The starting design was a 69-residue minibinder whose long second helix lay across the helices of its target, an ESX-1 secretion-associated EspA/EspE-like domain-containing protein from Mycobacteriaceae. All structures and binding changes described here were computational predictions, not experimental observations.

Target sequence: MSVLGSFLTTWSQARATFGDGVPLPGSTFDGSSTLRRLEAETRRAAPRSDWTGGAADTYAAGNAEHARALARMAELDERMGREVDRSAVVVRDGRVHLDSVKDWVLSAAASVPDNAAGERMLLPIVGKGCTDIADIVTSSNGQLATIAERIRSLGVEYAALDDAASVTPRSEATTSDLRRPTPRHR

Starting binder: DKTDKEEIFEAAARPGEEVAEAIVEFLEIAYDVKIKTAAKLYEDNPGVDDGAKKTLEYLEEVEELRSQL

Here is the predicted structure of the unmutated complex.
Amino acid sequence: MSVLGSFLTTWSQARATFGDGVPLPGSTFDGSSTLRRLEAETRRAAPRSDWTGGAADTYAAGNAEHARALARMAELDERMGREVDRSAVVVRDGRVHLDSVKDWVLSAAASVPDNAAGERMLLPIVGKGCTDIADIVTSSNGQLATIAERIRSLGVEYAALDDAASVTPRSEATTSDLRRPTPRHR
Amino acid sequence: DKTDKEEIFEAAARPGEEVAEAIVEFLEIAYDVKIKTAAKLYEDNPGVDDGAKKTLEYLEEVEELRSQL
């Protein structure tokens, strides 16, 4: 196999790892507009001024907590969508950079004599090309690993909303006629 | 030299796979939290009937999109 042929095989294998598929857009799973509408609806449902007292205060506090959680979920959905879009850019840029390496090697090789001395001259050209391929693959994977860590961190932040919403209700600490709520049928 | 190249390519398996795994993990967590929040909203705000209906409609849309993955 020629020196240039070996390079092209290596390049083809690396390029194939970037695939031809594009991840779904970050907007695909972004529920932020719906979540912000629900936030607004929740805030509008706050107790009217003619409803006062401990039960009204408890309802208003719970209502505000729900509204804040919905707003935070919308923000997390938006951030996740941006990370998904960022990953698509990394893949696209990696493809472009690999194509540029191939073009450069082929162009430089065209200046080399077609003989045994030329084959020896190709070694440093192909060596640099292979080094550039390795650097592109390593850099792209490093960036994608960072993006994946950010997405996982967003999941942790999302899970923390559940923990905050599950904190012991203040209503259990209140002794009152409302010891046991009636069934919530509807 | 050949061994080094093989190790680099195996370590560089499809660059998007780790991101895809993180996306699925995020969606499972987010979906669970959304369902719990909607259920709690409905329980704590019985007068917010329109809000509860819209929450359920949203969750049905999310589940439909998730099932297409």

At the centre, binder F26 sat among target M80, I151, L154, G155 and Y158, and binder A30 lay against Y158 one turn later. Salt bridges flanked this core, joining binder E18 and E25 to target R152, binder K34 to D77, and binder K36 to D162. The third helix ran past target T34, L38 and E41, while the first made little contact.

## Step 1: E21Q, A22Y, V48L

The mutations E21Q, A22Y and V48L left predicted affinity about the same, and the start remained the running best. Binder Y22 met the same target residues as the alanine (A148, I151 and R152), while Q21 made no lasting contact and L48 exchanged target A45 for E41. The ring was accommodated, although binder E25 lost its salt bridge and F26 some packing, perhaps offset by new contacts from L41 and L65.

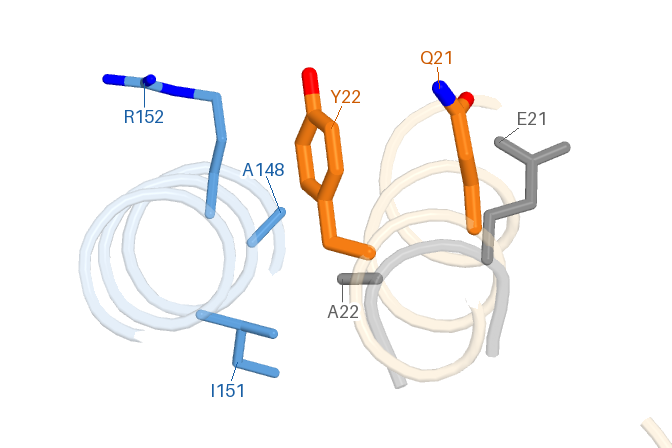
Binder A22Y and E21Q beside target A148, I151 and R152, with old side chains gray, new ones orange and target residues blue. Each close-up shows one of several predicted models, with close polar atoms joined by dashes; the text goes by what most predictions agree on, which may be fewer bonds.

## Step 2: P15Y, F26M

Predicted affinity decreased with P15Y and F26M. Binder P15 had only grazed target N141 and L144, whereas the tyrosine reached P23, V84 and the backbone of L24. Binder M26 kept most of the phenylalanine's partners but lost target G155, and the binder shifted. Either the redirected loop or the missing ring could have been responsible.

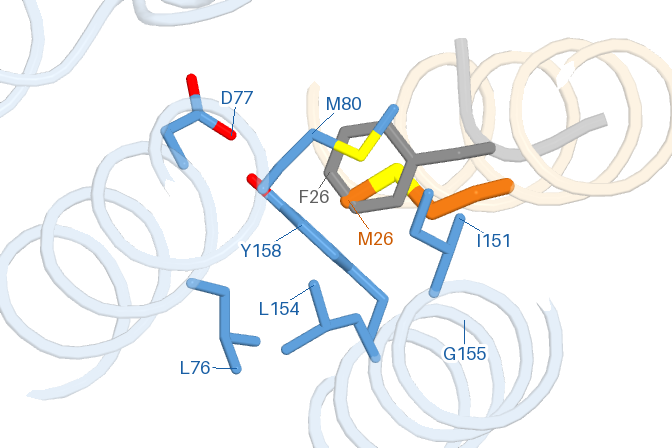
Binder F26M among target M80, I151, L154, G155 and Y158.

## Step 3: K5F, K40N

Pairing K5F with K40N made no appreciable difference to predicted affinity. Binder F5 found target C130, where the lysine had only brushed T10, while the shorter N40 largely withdrew from target H66. The gain and loss may have cancelled, or both may have mattered little.

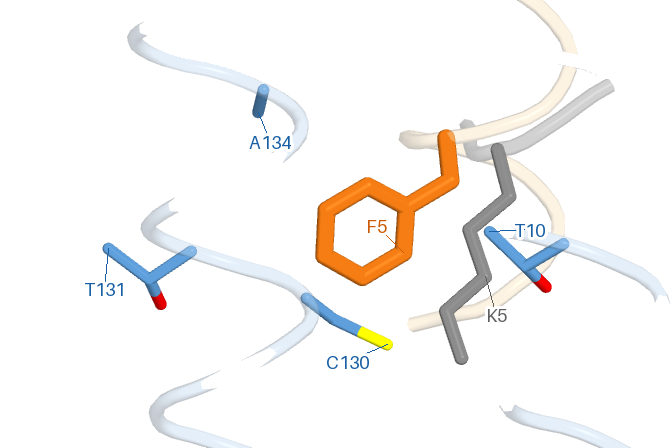
Binder K5F near target T10, C130, T131 and A134.

## Step 4: A30R, G51A, L65V

Together, A30R, G51A and L65V decreased predicted affinity. Binder R30 stayed against target Y158, adding a salt bridge to D77 and a hydrogen bond to the F29 backbone. Binder A51 made only glancing contacts, and V65 settled on target T28. These gains did not explain the decline, though binder I23 lost target V84, possibly a sign of disturbed core packing.

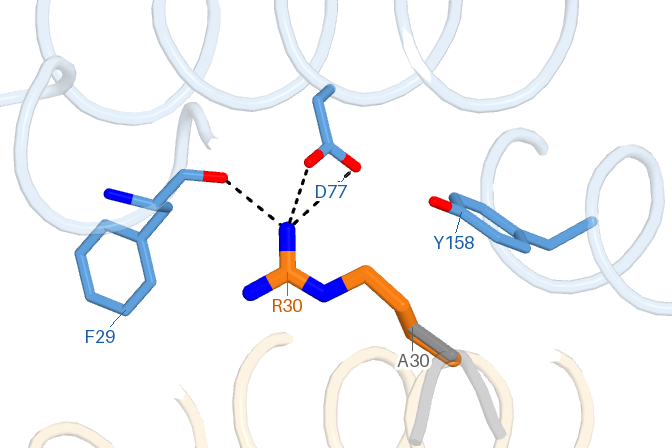
Binder A30R with target F29, D77 and Y158.

## Step 5: F26Y, N45L

With F26Y and N45L, predicted affinity fell. Binder Y26 formed hydrogen bonds to target L76 and D77 but lost I151, while L45 extended its packing from target Y59 to G62, N63 and H66. Burying a hydroxyl may have cost more than its hydrogen bonds repaid, although the two mutations were not separated.

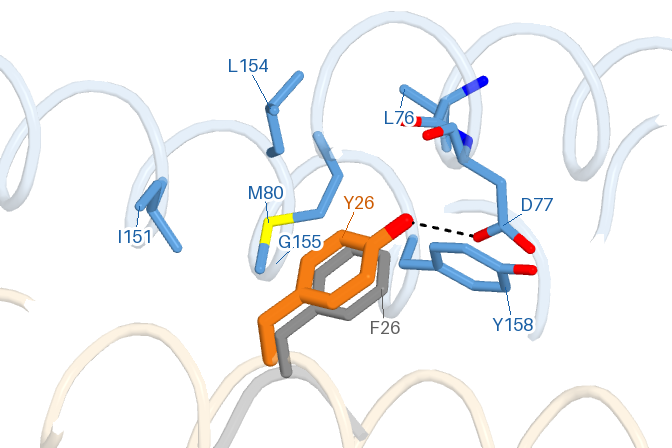
Binder F26Y among target L76, D77, M80, I151 and Y158.

## Step 6: P15I, V19T

Predicted affinity held roughly steady after P15I and V19T. Binder I15 turned the proline's faint contacts into packing against target F18, N141 and L144. Binder T19 gave up the valine's packing on target L144 and A148 for a hydrogen bond to the L144 backbone. One plausible reading was that a better loop offset a poorer helix contact.

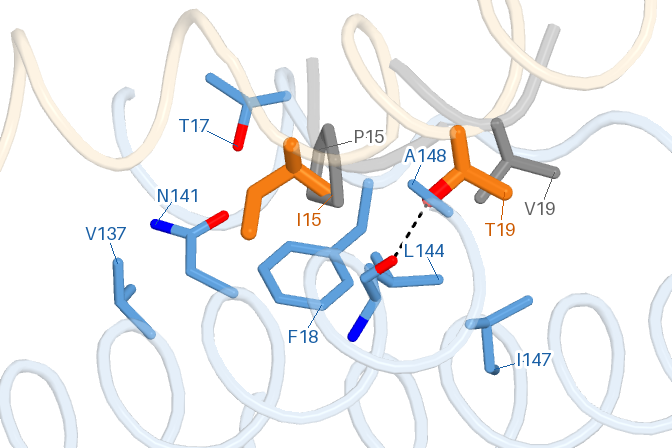
Binder V19T and P15I near target F18, N141, L144 and A148.

## Step 7: I8M, F26A, Y58M

The combination of I8M, F26A and Y58M lowered predicted affinity. Binder M8 retained target A134, but A26 scarcely reached the pocket that the phenylalanine had filled, and M58 lost the tyrosine's packing on target G31 and T34. Binder I23 and V33 also lost core contacts, making the emptied pocket a likely contributor.

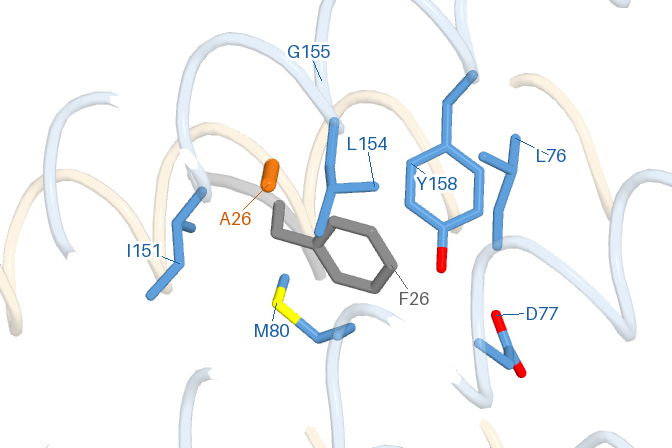
Binder F26A facing target M80, I151, L154, G155 and Y158.

## Step 8: A30S, E43I

A30S and E43I left predicted affinity essentially unchanged. Binder S30 rested on target Y158 as the alanine had, and position 43 stayed clear of the target. Tolerance of serine suggested that position 30 could accept some polarity in a small side chain.

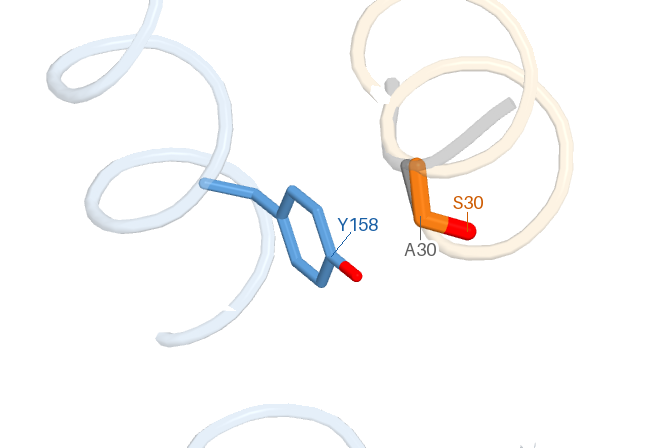
Binder A30S beside target Y158.

## Step 9: A30V, L69K

A30V and L69K brought a large decrease in predicted affinity, and the binder could not be placed reliably. Binder A30 had contacted target Y158, and L69 target F29. A branched side chain may have crowded the first site, or a charge disrupted the second, but no dependable structure could distinguish these possibilities.

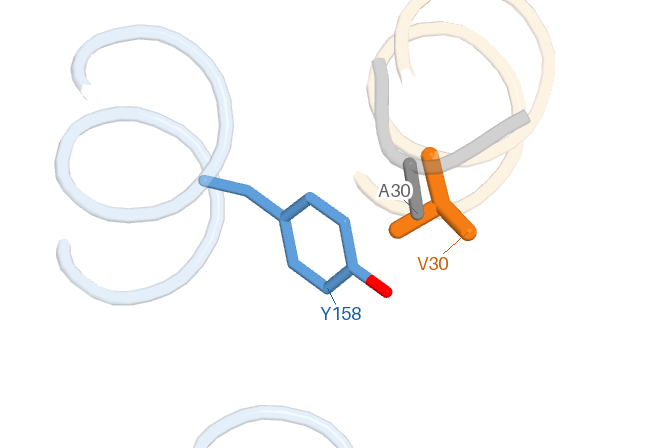
Binder A30V with target Y158.

## Step 10: F26Y, A30L, E43D

After F26Y, A30L and E43D, predicted affinity dropped sharply, and the bound arrangement was uncertain. Binder E43 had made no stable contact, so suspicion fell on positions 26 and 30. Both had pressed against target Y158, and enlarging them together may have overfilled the core.

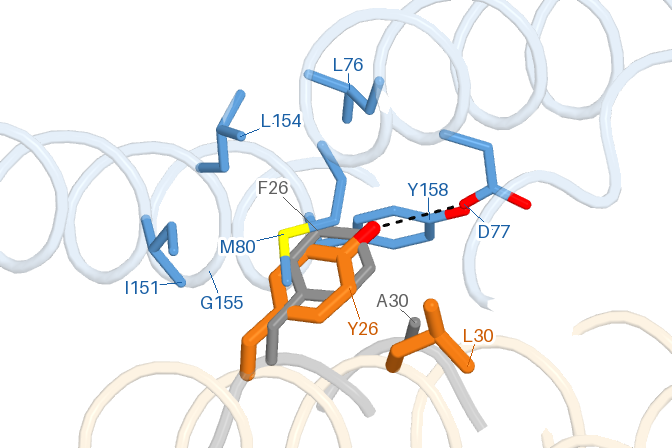
Binder F26Y and A30L with target D77, M80, I151 and Y158.

## Step 11: A30I, T37S, K54I

Introducing A30I, T37S and K54I decreased predicted affinity. Binder I30 still met target Y158, but S37 and K34 lost packing on target M73. Binder I54 replaced a salt bridge to target E41 with packing on L38 and E41. The result again fitted a size limit at position 30, without isolating it.

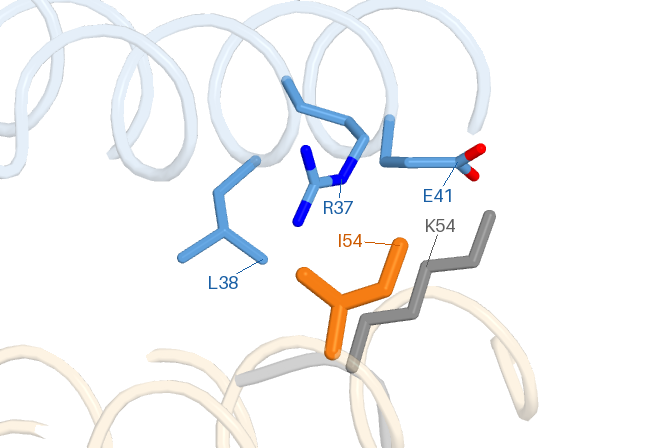
Binder K54I near target R37, L38 and E41.

## Step 12: A22L, D50T, L65E

A22L, D50T and L65E greatly decreased predicted affinity and left no trustworthy model of the complex. Previously, binder A22 had rested on target A148, I151 and R152, binder D50 had neighboured the like-charged E41, and binder L65 had skimmed T28. Because tyrosine had been tolerated at position 22, bulk alone was a poor explanation. Leucine's shape or a disturbed third helix remained possible causes.

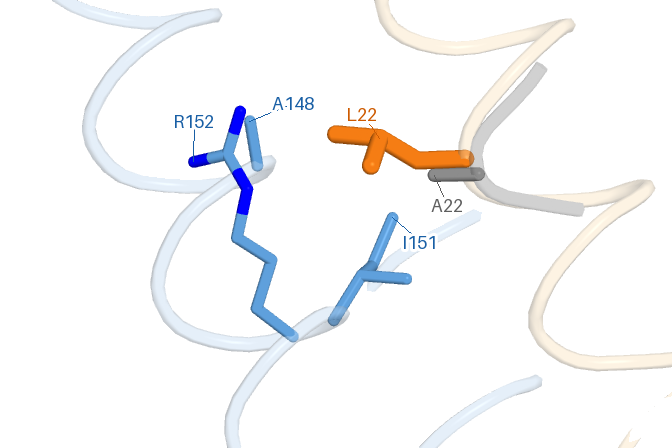
Binder A22L with target A148, I151 and R152.

## Step 13: K36E, K54Q, L69I

With K36E, K54Q and L69I, predicted affinity hardly moved. Binder E36 put a like charge beside target D162 in place of a salt bridge, Q54 traded its bridge to target E41 for a hydrogen bond to R37, and I69 kept target F29. Neither salt bridge therefore appeared essential.

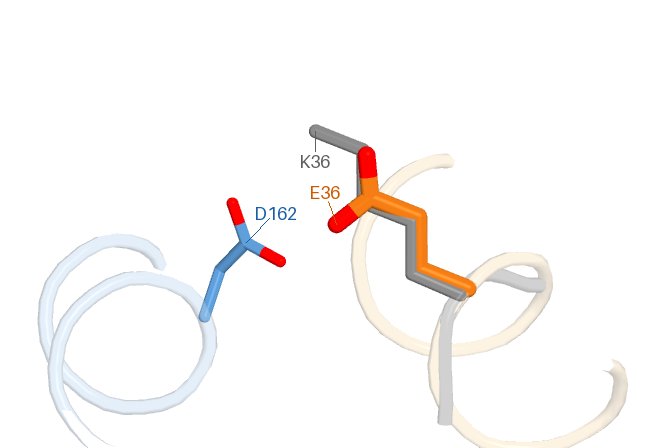
Binder K36E beside target D162.

## Step 14: D4L, P15I, E43M

D4L, P15I and E43M produced a large increase in predicted affinity, and this variant replaced the start as the running best. Unlike proline, binder I15 could donate a backbone hydrogen bond, and its backbone paired with that of target T17 while its side chain packed against T17, F18, N141 and L144. Binder I8, A11 and A13 gained target F29, L24 and F18, respectively, although V48, T55 and L69 lost contacts.

Binder L4 only brushed target F29, and M43 remained out of contact. The contacts thus pointed to I15, but it had brought no net gain alongside V19T, and its companions here may have helped.

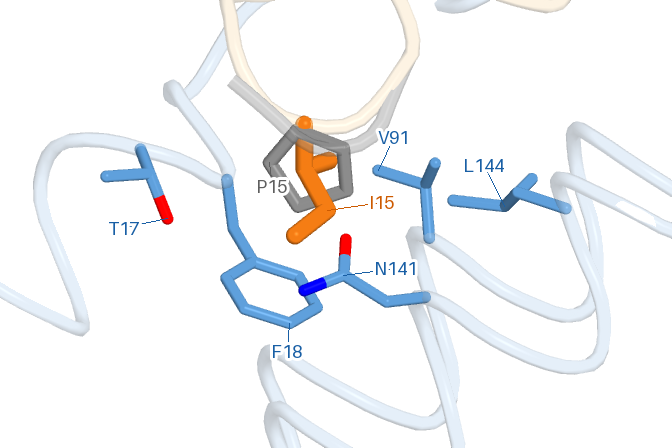
Binder P15I among target T17, F18, V91, N141 and L144.

## Step 15: R14D, G51L

Added to that running best, R14D and G51L increased predicted affinity and were both kept. Binder D14 preserved the arginine's packing and backbone hydrogen bond with target T17 despite the charge reversal. Binder L51 packed against target E41 and T42, where glycine had hardly reached E41, and N45 gained a hydrogen bond to target N63. Leucine probably filled a gap and may have steadied the third helix, though it was not tested alone.

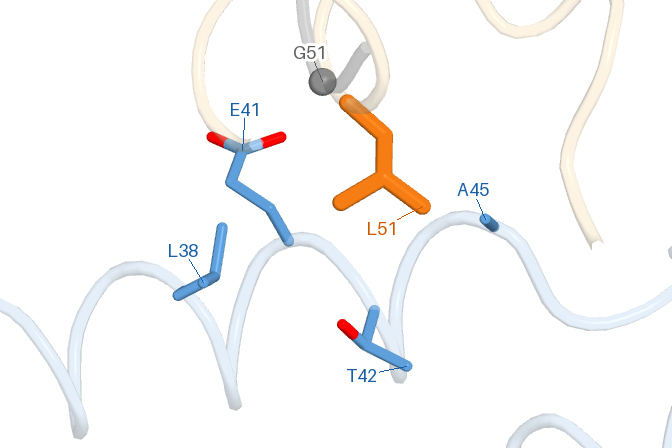
Binder G51L near target L38, E41, T42 and A45.

## The resulting design

The best design overall carried D4L, R14D, P15I, E43M and G51L. Its predicted affinity was far above that of the start, and its interface was modelled with confidence.

Final binder: DKTLKEEIFEAAADIGEEVAEAIVEFLEIAYDVKIKTAAKLYMDNPGVDDLAKKTLEYLEEVEELRSQL

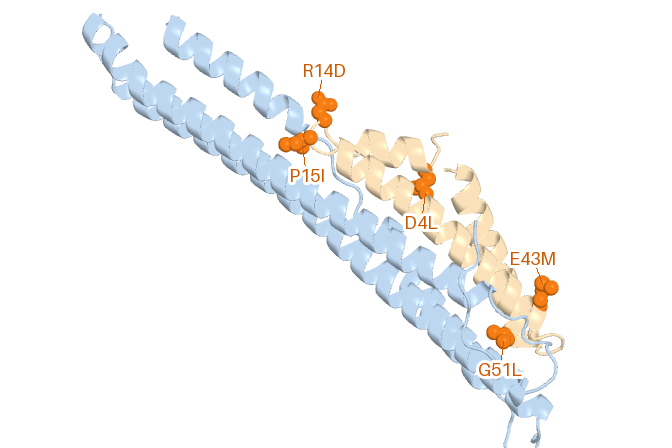
The final complex, with the target pale blue, the binder pale orange and side chains that differ from the start as orange spheres.

Since mutations always came in groups, preferences at single positions remained inferences. The predictions favored a hydrophobic face on the binder's second helix, with phenylalanine at 26 between target M80 and Y158, alanine or serine at 30, and V19, I23 and I29 retained around them. At either end of this core, they favored isoleucine at binder position 15, against target T17, F18 and L144, and leucine at 51, against target E41 and T42.

Binder lysines at 36, 40 and 54 appeared replaceable. The changes to avoid were replacing binder F26 with methionine, tyrosine or alanine and enlarging position 30 beyond serine, since every variant that did either had lower predicted affinity, even when it added hydrogen bonds or a salt bridge.